Client: How does a binder grip a helical surface where charged side chains, which are costly to strip of water, lie among greasy ones? My target is the Regulator of cell morphogenesis and NO signaling from Facklamia, possibly just one domain of it.

The target sequence is: MKWKAFLLKNEDKLSTYLNAICKVHGSHHPEVYDVRANYEMILDNIDNEEKVGVLLEEMDDLSNHFEVPNDTCETYQAVYQDLARLYGLYQKR

My starting nanobody is: QVQLQESGGGLVQAGGSLRLSCAASGTTFPINIMGWYRQAPGKEREFVATILLYGYTKYADSVKGRFTISRDNAKNTVYLQMNSLKPEDTAVYYCAVTLSGRGMTEYWGQGTQVTVSS

The two are predicted to dock like this:
């Protein structure tokens, strides 16, 4: 599956970057804590395509379609771009 | 193994308020998603509200602005504050939770009756 390959290839980057943006931006953008929580559940449930889809849809909803807040950094942008691409690949599966 | 105890239902006059509570027990794992659903007689069960582990909330359009979901993670308890109640809100209200981790096991409460009289 293209979405699974993309996720596994980028897992270290995504995990590291999500932790960083939660630490730096979480107080002003608390929804990012739930983006990270759902991402972690996707990794724990990667072989359950239906549950991965529910988690991705929740992340898309809570982030307003992975809209990057204008008061954040390039790391935040990079994470949300990768998560949006992951969701796009999942939708084309 | 996880047990959900709902409380706070009852009979209330239109325009009134109720507060539902649902306490989860029987797990040491975090509860990722907590939510409320309702089923009126002769209708399918419908979504009311959910709250994620760190506070993101989602509401059905029919309850936005009137209902507020919240959670206390220390108590593994989710609440639904229902204001400006209408007869159309009459239903059995169910608590549902999804555990964190592999499997994402889902548990449902037995329901609590909310009746709104005109």
């Amino acid at each position: 599956m293209k979405w699974k390959a993309f996720l596994l290839k980028n897992e270290d980057k995504l995990s590291t970057y999500l932790n960083a943006i939660c630490k730096v931006h979480g107080s002003h953008h608390p929804e990012v804590y739930d983006v990270r929580a759902n991402y972690e559940m996707i990794l724990d449930n990667i072989d359950n395509e239906e549950k991965v889809g529910v988690l991705l849809e929740e992340m898309d909803d809570l982030s307003n379609h992975f809209e990057v807040p204008n008061d954040t950094c390039e790391t935040y942008q990079a994470v949300y771009q990768d998560l949006a691409r992951l969701y796009g690949l999942y939708q084309k599966r | 193994q996880v047990q959900l105890q709902e409380s706070g239902g009852g009979l209330v006059q239109a325009g009134g308020s109720l507060r539902l509570s649902c306490a989860a027990s029987g797990t040491t794992f975090p509860i990722n998603i907590m939510g409320w659903y309702r089923q009126a007689p002769g209708k399918e069960r419908e979504f009311v509200a959910t709250i994620l582990l760190y506070g993101y909330t989602k509401y059905a359009d029919s309850v936005k602005g009137r209902f507020t979901i919240s959670r206390d993670n220390a108590k593994n308890t989710v609440y639904l504050q229902m204001n400006s109640l209408k007869p159309e809100d009459t239903a059995v209200y169910y608590c549902a939770v999804t555990l964190s981790g592999r499997g994402m096991t889902e548990y449902w409460g037995q329901g609590t009756q909310v009746t709104v009289s005109s």

Consultant: It has to cover the greasy parts while giving buried polar groups new partners. All structures and binding effects here are computed from modelled interfaces, not measured. Numbering runs sequentially along each chain, without an antibody scheme. Substitutions are always in the binder, and the residues they touch are the target's.

Client: In CDR2, Leu53 makes a backbone hydrogen bond to the target's Asp34. Does arginine in place of Leu53 strengthen, weaken or preserve predicted binding?

Consultant: Strengthens, by this estimate, so it carries forward. The contact is unchanged, but a positive charge may suit this acidic neighborhood.

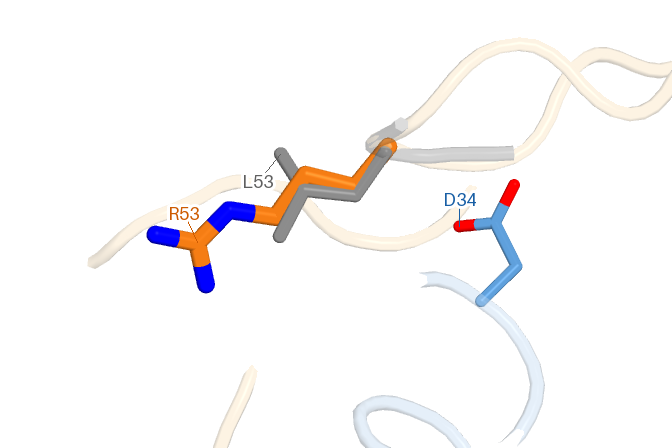
Arginine in place of Leu53 beside the target's Asp34, with the old side chain gray, the new one orange and target residues blue. Only one of the repeated predictions is pictured each time, with dashes for its possible hydrogen bonds; the text counts only contacts that most of the models share.

Client: Evaluate arginine in place of Gly55 with asparagine in place of Arg102. Gly55 has a backbone bond to Asp34, while Arg102, in CDR3, grazes Asp44 and Asn45.

Consultant: Predicted affinity decreases. Arg55 keeps the bond and reaches Pro30 and Glu31, while Asn102 has no lasting contact. The binder's Tyr56 gains contacts with Glu58 and Asp61, but its Arg53 loses Asp34, its Tyr54 loses Ala37, and its Lys58 loses a salt bridge to Asp61. Either substitution may have shifted CDR2.

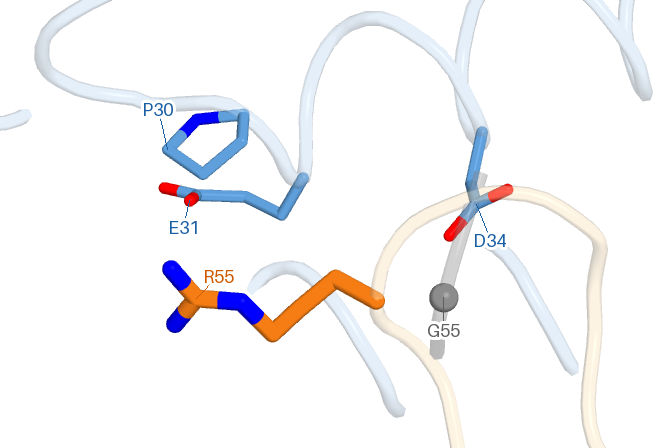
Arginine in place of Gly55, with the target's Pro30, Glu31 and Asp34.

Client: Does a mutant with glycine in place of Tyr54 and isoleucine in place of Thr98 gain or lose affinity? Tyr54 rests on the target's Tyr33, Asp34 and Ala37, with a backbone bond to Asp34; Thr98 brushes Met41.

Consultant: It is predicted to lose a great deal, and no reliable binding geometry emerges. Removing the ring is a plausible cause, though the substitutions cannot be separated.

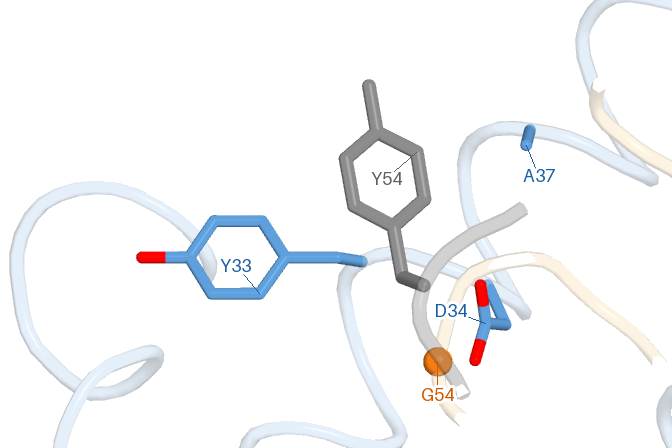
Glycine in place of Tyr54, with the target's Tyr33, Asp34 and Ala37.

Client: Leu52 leans on Asp34, and Gly101 has a backbone bond to Asn45. Predict the consequence of tryptophan in place of Leu52 plus leucine in place of Gly101.

Consultant: Probably much weaker engagement. Trp52 touches Asp34, Glu58 and Leu62 and hydrogen-bonds to Asn38, but Leu101 finds no stable partner. The binder's Arg53 and Gly55 lose their Asp34 bonds, and Tyr54 leaves Ala37. Added bulk at either position may unseat the loops.

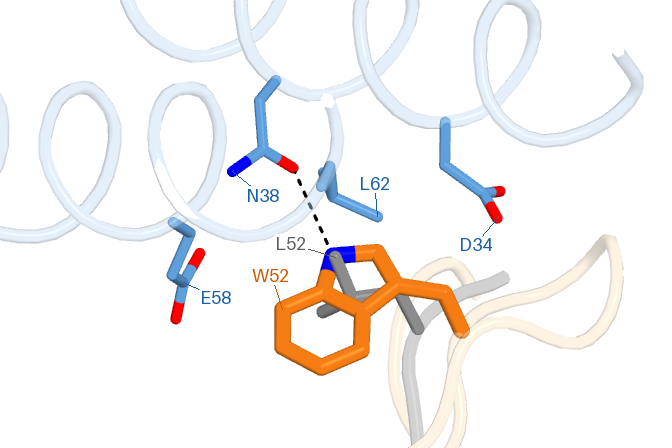
Tryptophan in place of Leu52, with the target's Asp34, Asn38, Glu58 and Leu62.

Client: How does tyrosine in place of Gly55, with phenylalanine in place of Tyr56, compare with the best design so far? Both old residues make backbone bonds to Asp34, and Tyr56 lies against Asp61 and Leu62.

Consultant: It outperforms that design in the prediction, and both substitutions stay. Phe56 preserves the old contacts, while Tyr55 keeps the bond and covers Pro30 and Glu31. Aromatic rings often stack well on proline, though either change could supply the gain.

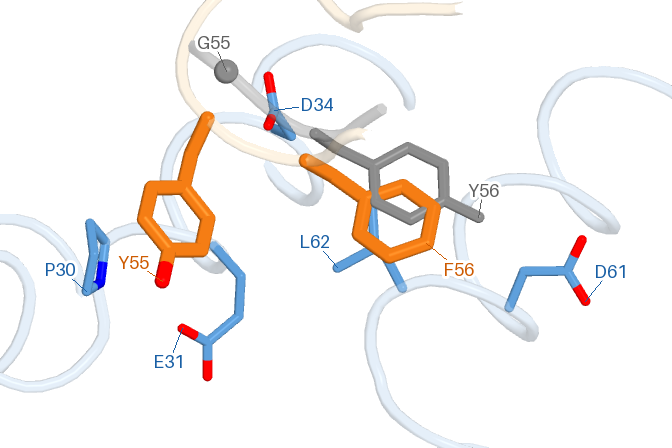
Tyrosine in place of Gly55 and phenylalanine in place of Tyr56, with the target's Pro30, Glu31, Asp34, Asp61 and Leu62.

Client: Is leucine in place of Arg53, with arginine in place of Tyr55, worth synthesizing if my goal is tighter predicted binding? Both current residues bond to Asp34, and Tyr55 covers Pro30 and Glu31.

Consultant: No, it is predicted to bind far worse. The backbone bonds survive, but Arg55 misses Pro30 and Glu31, and the binder's Tyr54 loses Ala37. Giving up the ring and the charge at 53 may both cost something.

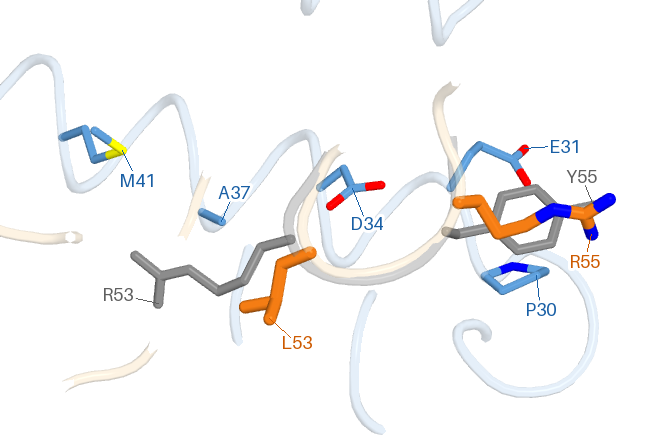
Leucine in place of Arg53 and arginine in place of Tyr55, with the target's Pro30, Glu31, Asp34, Ala37 and Met41.

Client: Met104 nestles against the target's Met41, Asn45, Lys51 and Leu55. What is your estimate for tryptophan in place of Met104?

Consultant: It greatly weakens binding, by this estimate. Trp104 touches Lys51 and Leu55, with a backbone bond to Lys51, but loses Met41 and Asn45. The binder's Gly101 and Gly103 also lose their backbone bonds. A rigid indole seems unable to fit where flexible methionine does.

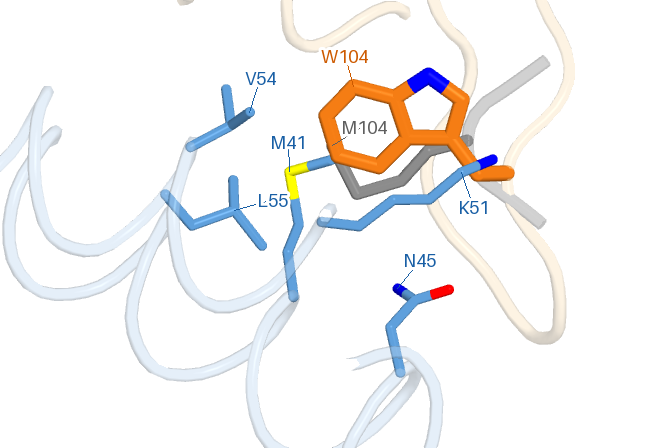
Tryptophan in place of Met104, with the target's Met41, Asn45, Lys51, Val54 and Leu55.

Client: In CDR1, Asn32 sits against Met41. Evaluate aspartate in place of Asn32.

Consultant: Predicted affinity falls sharply, with no dependable pose. The shapes are similar, so the likely problem is a negative charge beside methionine on an already acidic surface.

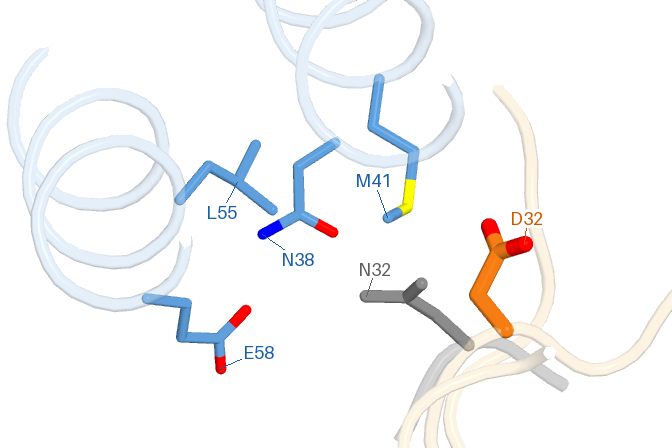
Aspartate in place of Asn32, with the target's Asn38, Met41, Leu55 and Glu58.

Client: Does phenylalanine in place of Leu52, which leans on Asp34, gain or lose affinity?

Consultant: It loses heavily in the prediction, and the complex has no convincing arrangement. The ring may be too bulky here.

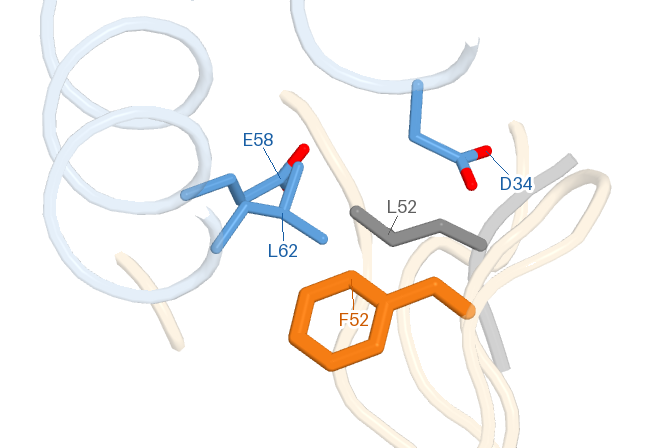
Phenylalanine in place of Leu52, with the target's Asp34, Glu58 and Leu62.

Client: Predict the consequence of arginine in place of Tyr55 plus arginine in place of Ser100. Tyr55 contacts Pro30, Glu31 and Asp34; Ser100 only skims Met41.

Consultant: Probably far weaker engagement, without a trustworthy pose. Either substitution could be responsible, but extra positive charge is apparently not enough by itself.

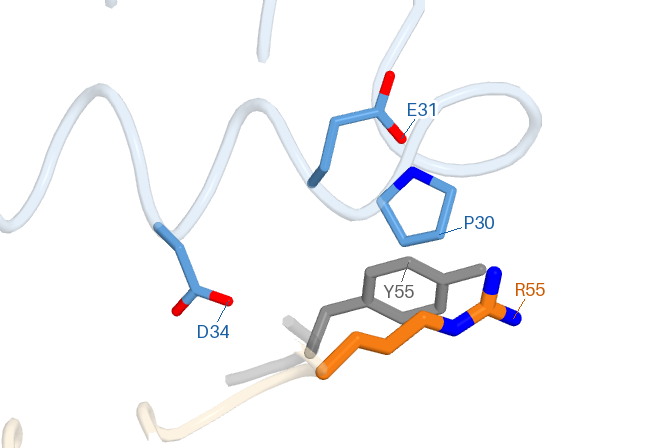
Arginine in place of Tyr55, with the target's Pro30, Glu31 and Asp34.

Client: How does glutamate in place of Gly101, with its backbone bond to Asn45, compare with the best design so far?

Consultant: Its predicted affinity falls short. Glu101 merely brushes Asn45, though the binder's Met104 gains a backbone bond to Lys51. A side chain may distort this turn, and the target's nearby Asp44 could repel it.

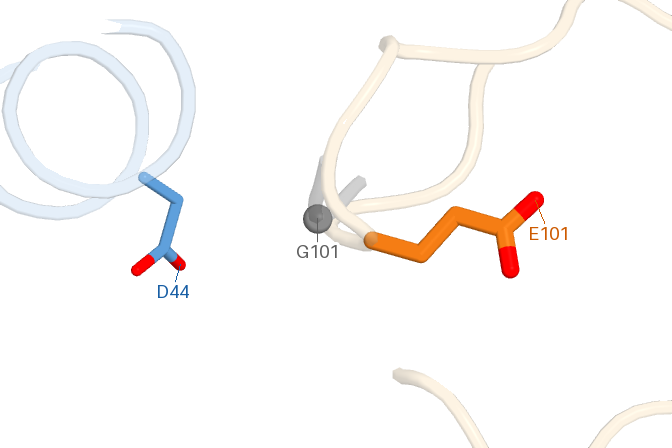
Glutamate in place of Gly101, with the target's Asp44.

Client: Is valine in place of Phe56, with asparagine in place of Gly101, worth making? Phe56 bonds to Asp34 and covers Asp61 and Leu62; Gly101 bonds to Asn45.

Consultant: No, it is expected to bind much worse, and its placement is uncertain. Valine may cover too little, or asparagine may disturb the turn.

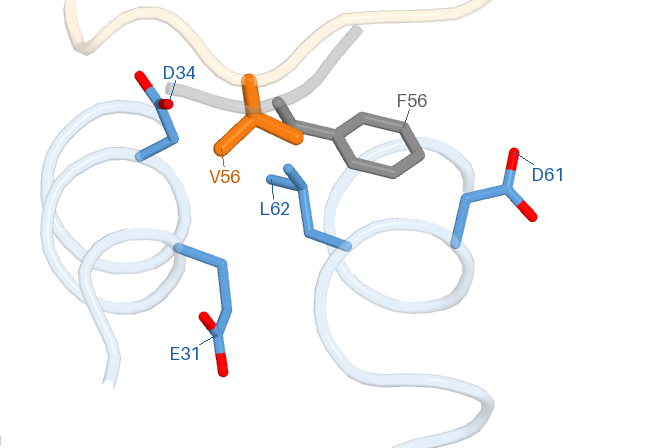
Valine in place of Phe56, with the target's Glu31, Asp34, Asp61 and Leu62.

Client: Would histidine in place of Tyr55 strengthen, weaken or preserve predicted binding? That is the ring on Pro30 and Glu31, with a backbone bond to Asp34.

Consultant: Weakens it greatly, by this estimate. His55 keeps all those contacts, so they don't explain the drop. Perhaps a smaller, more polar ring packs less effectively.

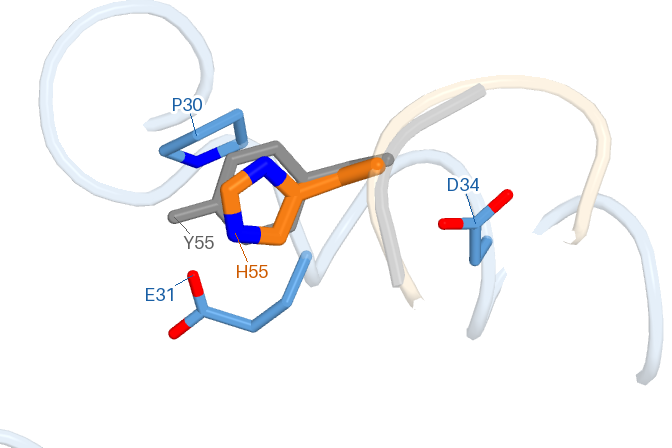
Histidine in place of Tyr55, with the target's Pro30, Glu31 and Asp34.

Client: Evaluate threonine in place of Leu52, the residue leaning on Asp34.

Consultant: Predicted affinity drops steeply, and no credible pose appears. Since both larger and smaller replacements fare badly, leucine's particular shape seems to matter.

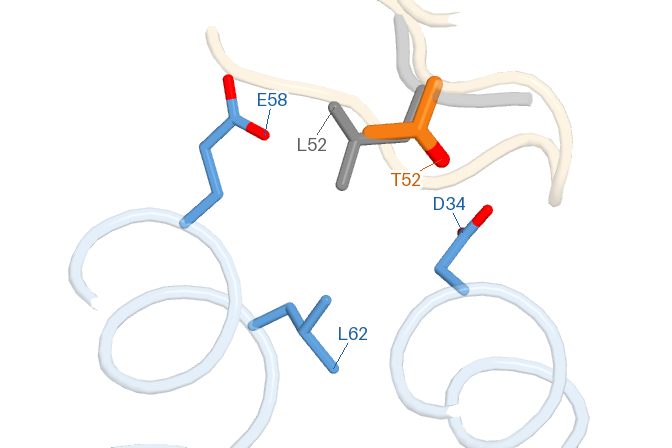
Threonine in place of Leu52, laid onto the earlier design's pose, with the target's Asp34, Glu58 and Leu62.

Client: Does lysine in place of Tyr54 gain or lose affinity? The tyrosine lies across the target's Tyr33, Asp34 and Ala37.

Consultant: It is expected to lose a lot, with no well-defined binding mode. A thin, charged chain probably cannot replace the ring's broad packing surface, even beside an aspartate.

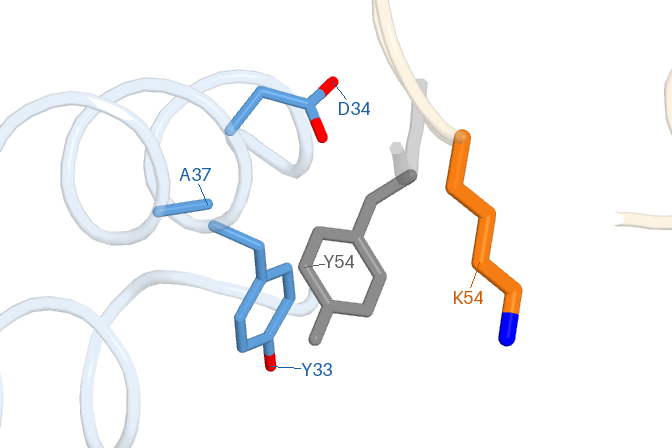
Lysine in place of Tyr54, with the target's Tyr33, Asp34 and Ala37.

Client: Predict the consequence of phenylalanine in place of Gly101, which bonds to Asn45.

Consultant: Probably much weaker engagement, and the pose is unresolved. Every mutant replacing this glycine so far fares worse, suggesting that the turn needs its flexibility or small size.

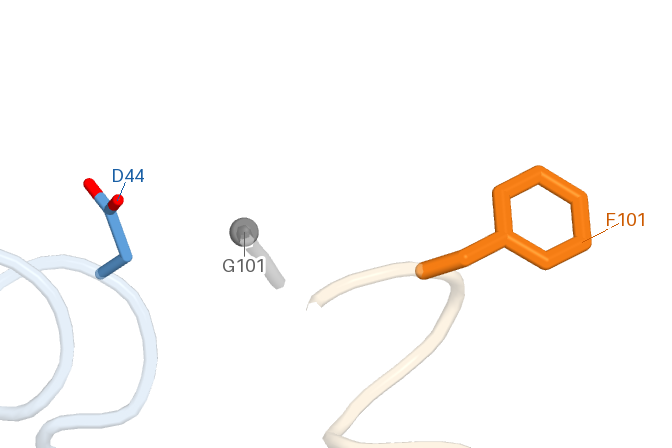
Phenylalanine in place of Gly101, laid onto the earlier design's pose, with the target's Asp44.

Client: Gly103 makes backbone bonds to Asn45 and Lys51. How does aspartate in place of Gly103 compare with the best design so far?

Consultant: It falls short in the prediction. Asp103 keeps the Lys51 backbone bond but forms no salt bridge and loses Asn45. The binder's Arg102 settles against Asp44, apparently without making up the loss.

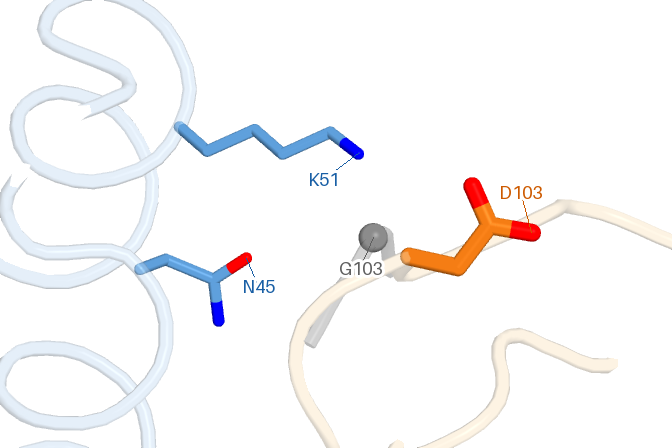
Aspartate in place of Gly103, with the target's Asn45 and Lys51.

Client: Ile33, in CDR1, hardly reaches the target's Glu58. Is lysine in place of Ile33 worth synthesizing?

Consultant: Yes, likely worth it: predicted binding is far stronger, and this becomes the best design so far. Lys33 forms a salt bridge with Glu58. The likely benefit is a charge partner within reach, added without disturbing other contacts.

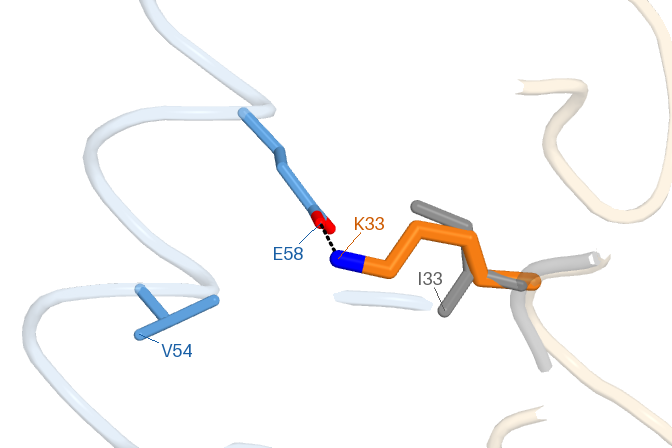
Lysine in place of Ile33, with the target's Val54 and Glu58.

Client: What is your estimate for glycine in place of Asn32, which rests on Met41?

Consultant: It roughly preserves binding, by this estimate, so Asn32 stays. Gly32 has no persistent contact, but the binder's Leu52 gains Glu58 and its Arg53 gains Ala37, perhaps compensating. Losing this side chain seems easier than making it acidic.

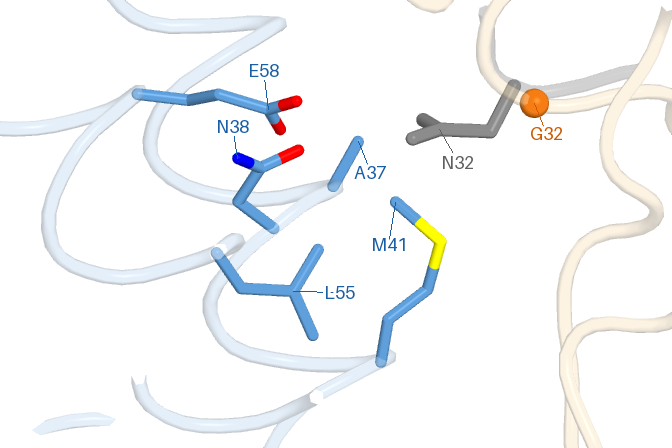
Glycine in place of Asn32, with the target's Ala37, Asn38, Met41, Leu55 and Glu58.

Client: Which design is best overall?

Consultant: The one carrying Lys33, Arg53, Tyr55 and Phe56. It is predicted to bind far better than the start, with a confidently modelled interface.

Its sequence is: QVQLQESGGGLVQAGGSLRLSCAASGTTFPINKMGWYRQAPGKEREFVATILRYYFTKYADSVKGRFTISRDNAKNTVYLQMNSLKPEDTAVYYCAVTLSGRGMTEYWGQGTQVTVSS

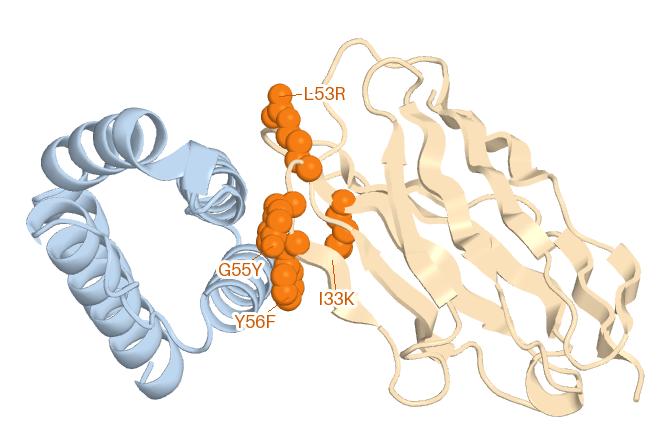
The final complex, with the target pale blue, the binder pale orange and side chains that differ from the start as orange spheres.

Client: What does this target want from a binder?

Consultant: The predictions favor a CDR2 that gathers backbone hydrogen bonds around the target's Asp34, with leucine at binder position 52 and aromatic rings at 54 to 56. These cover, in order, the target's Tyr33 and Ala37, Pro30 and Glu31, and Asp61 and Leu62.

They also favor well-placed positive charge: the binder's Lys33 against the target's Glu58, its Lys58 against Asp61, and its Arg53 near Asp34. In CDR3, they favor glycines at 101 and 103 for backbone bonds to the target's Asn45, and flexible Met104 against the target's Met41 and Leu55.

They argue against acidic residues at binder positions 32, 101 and 103, resizing Leu52, enlarging Met104, and trading the tyrosines at 54 and 55 for basic side chains.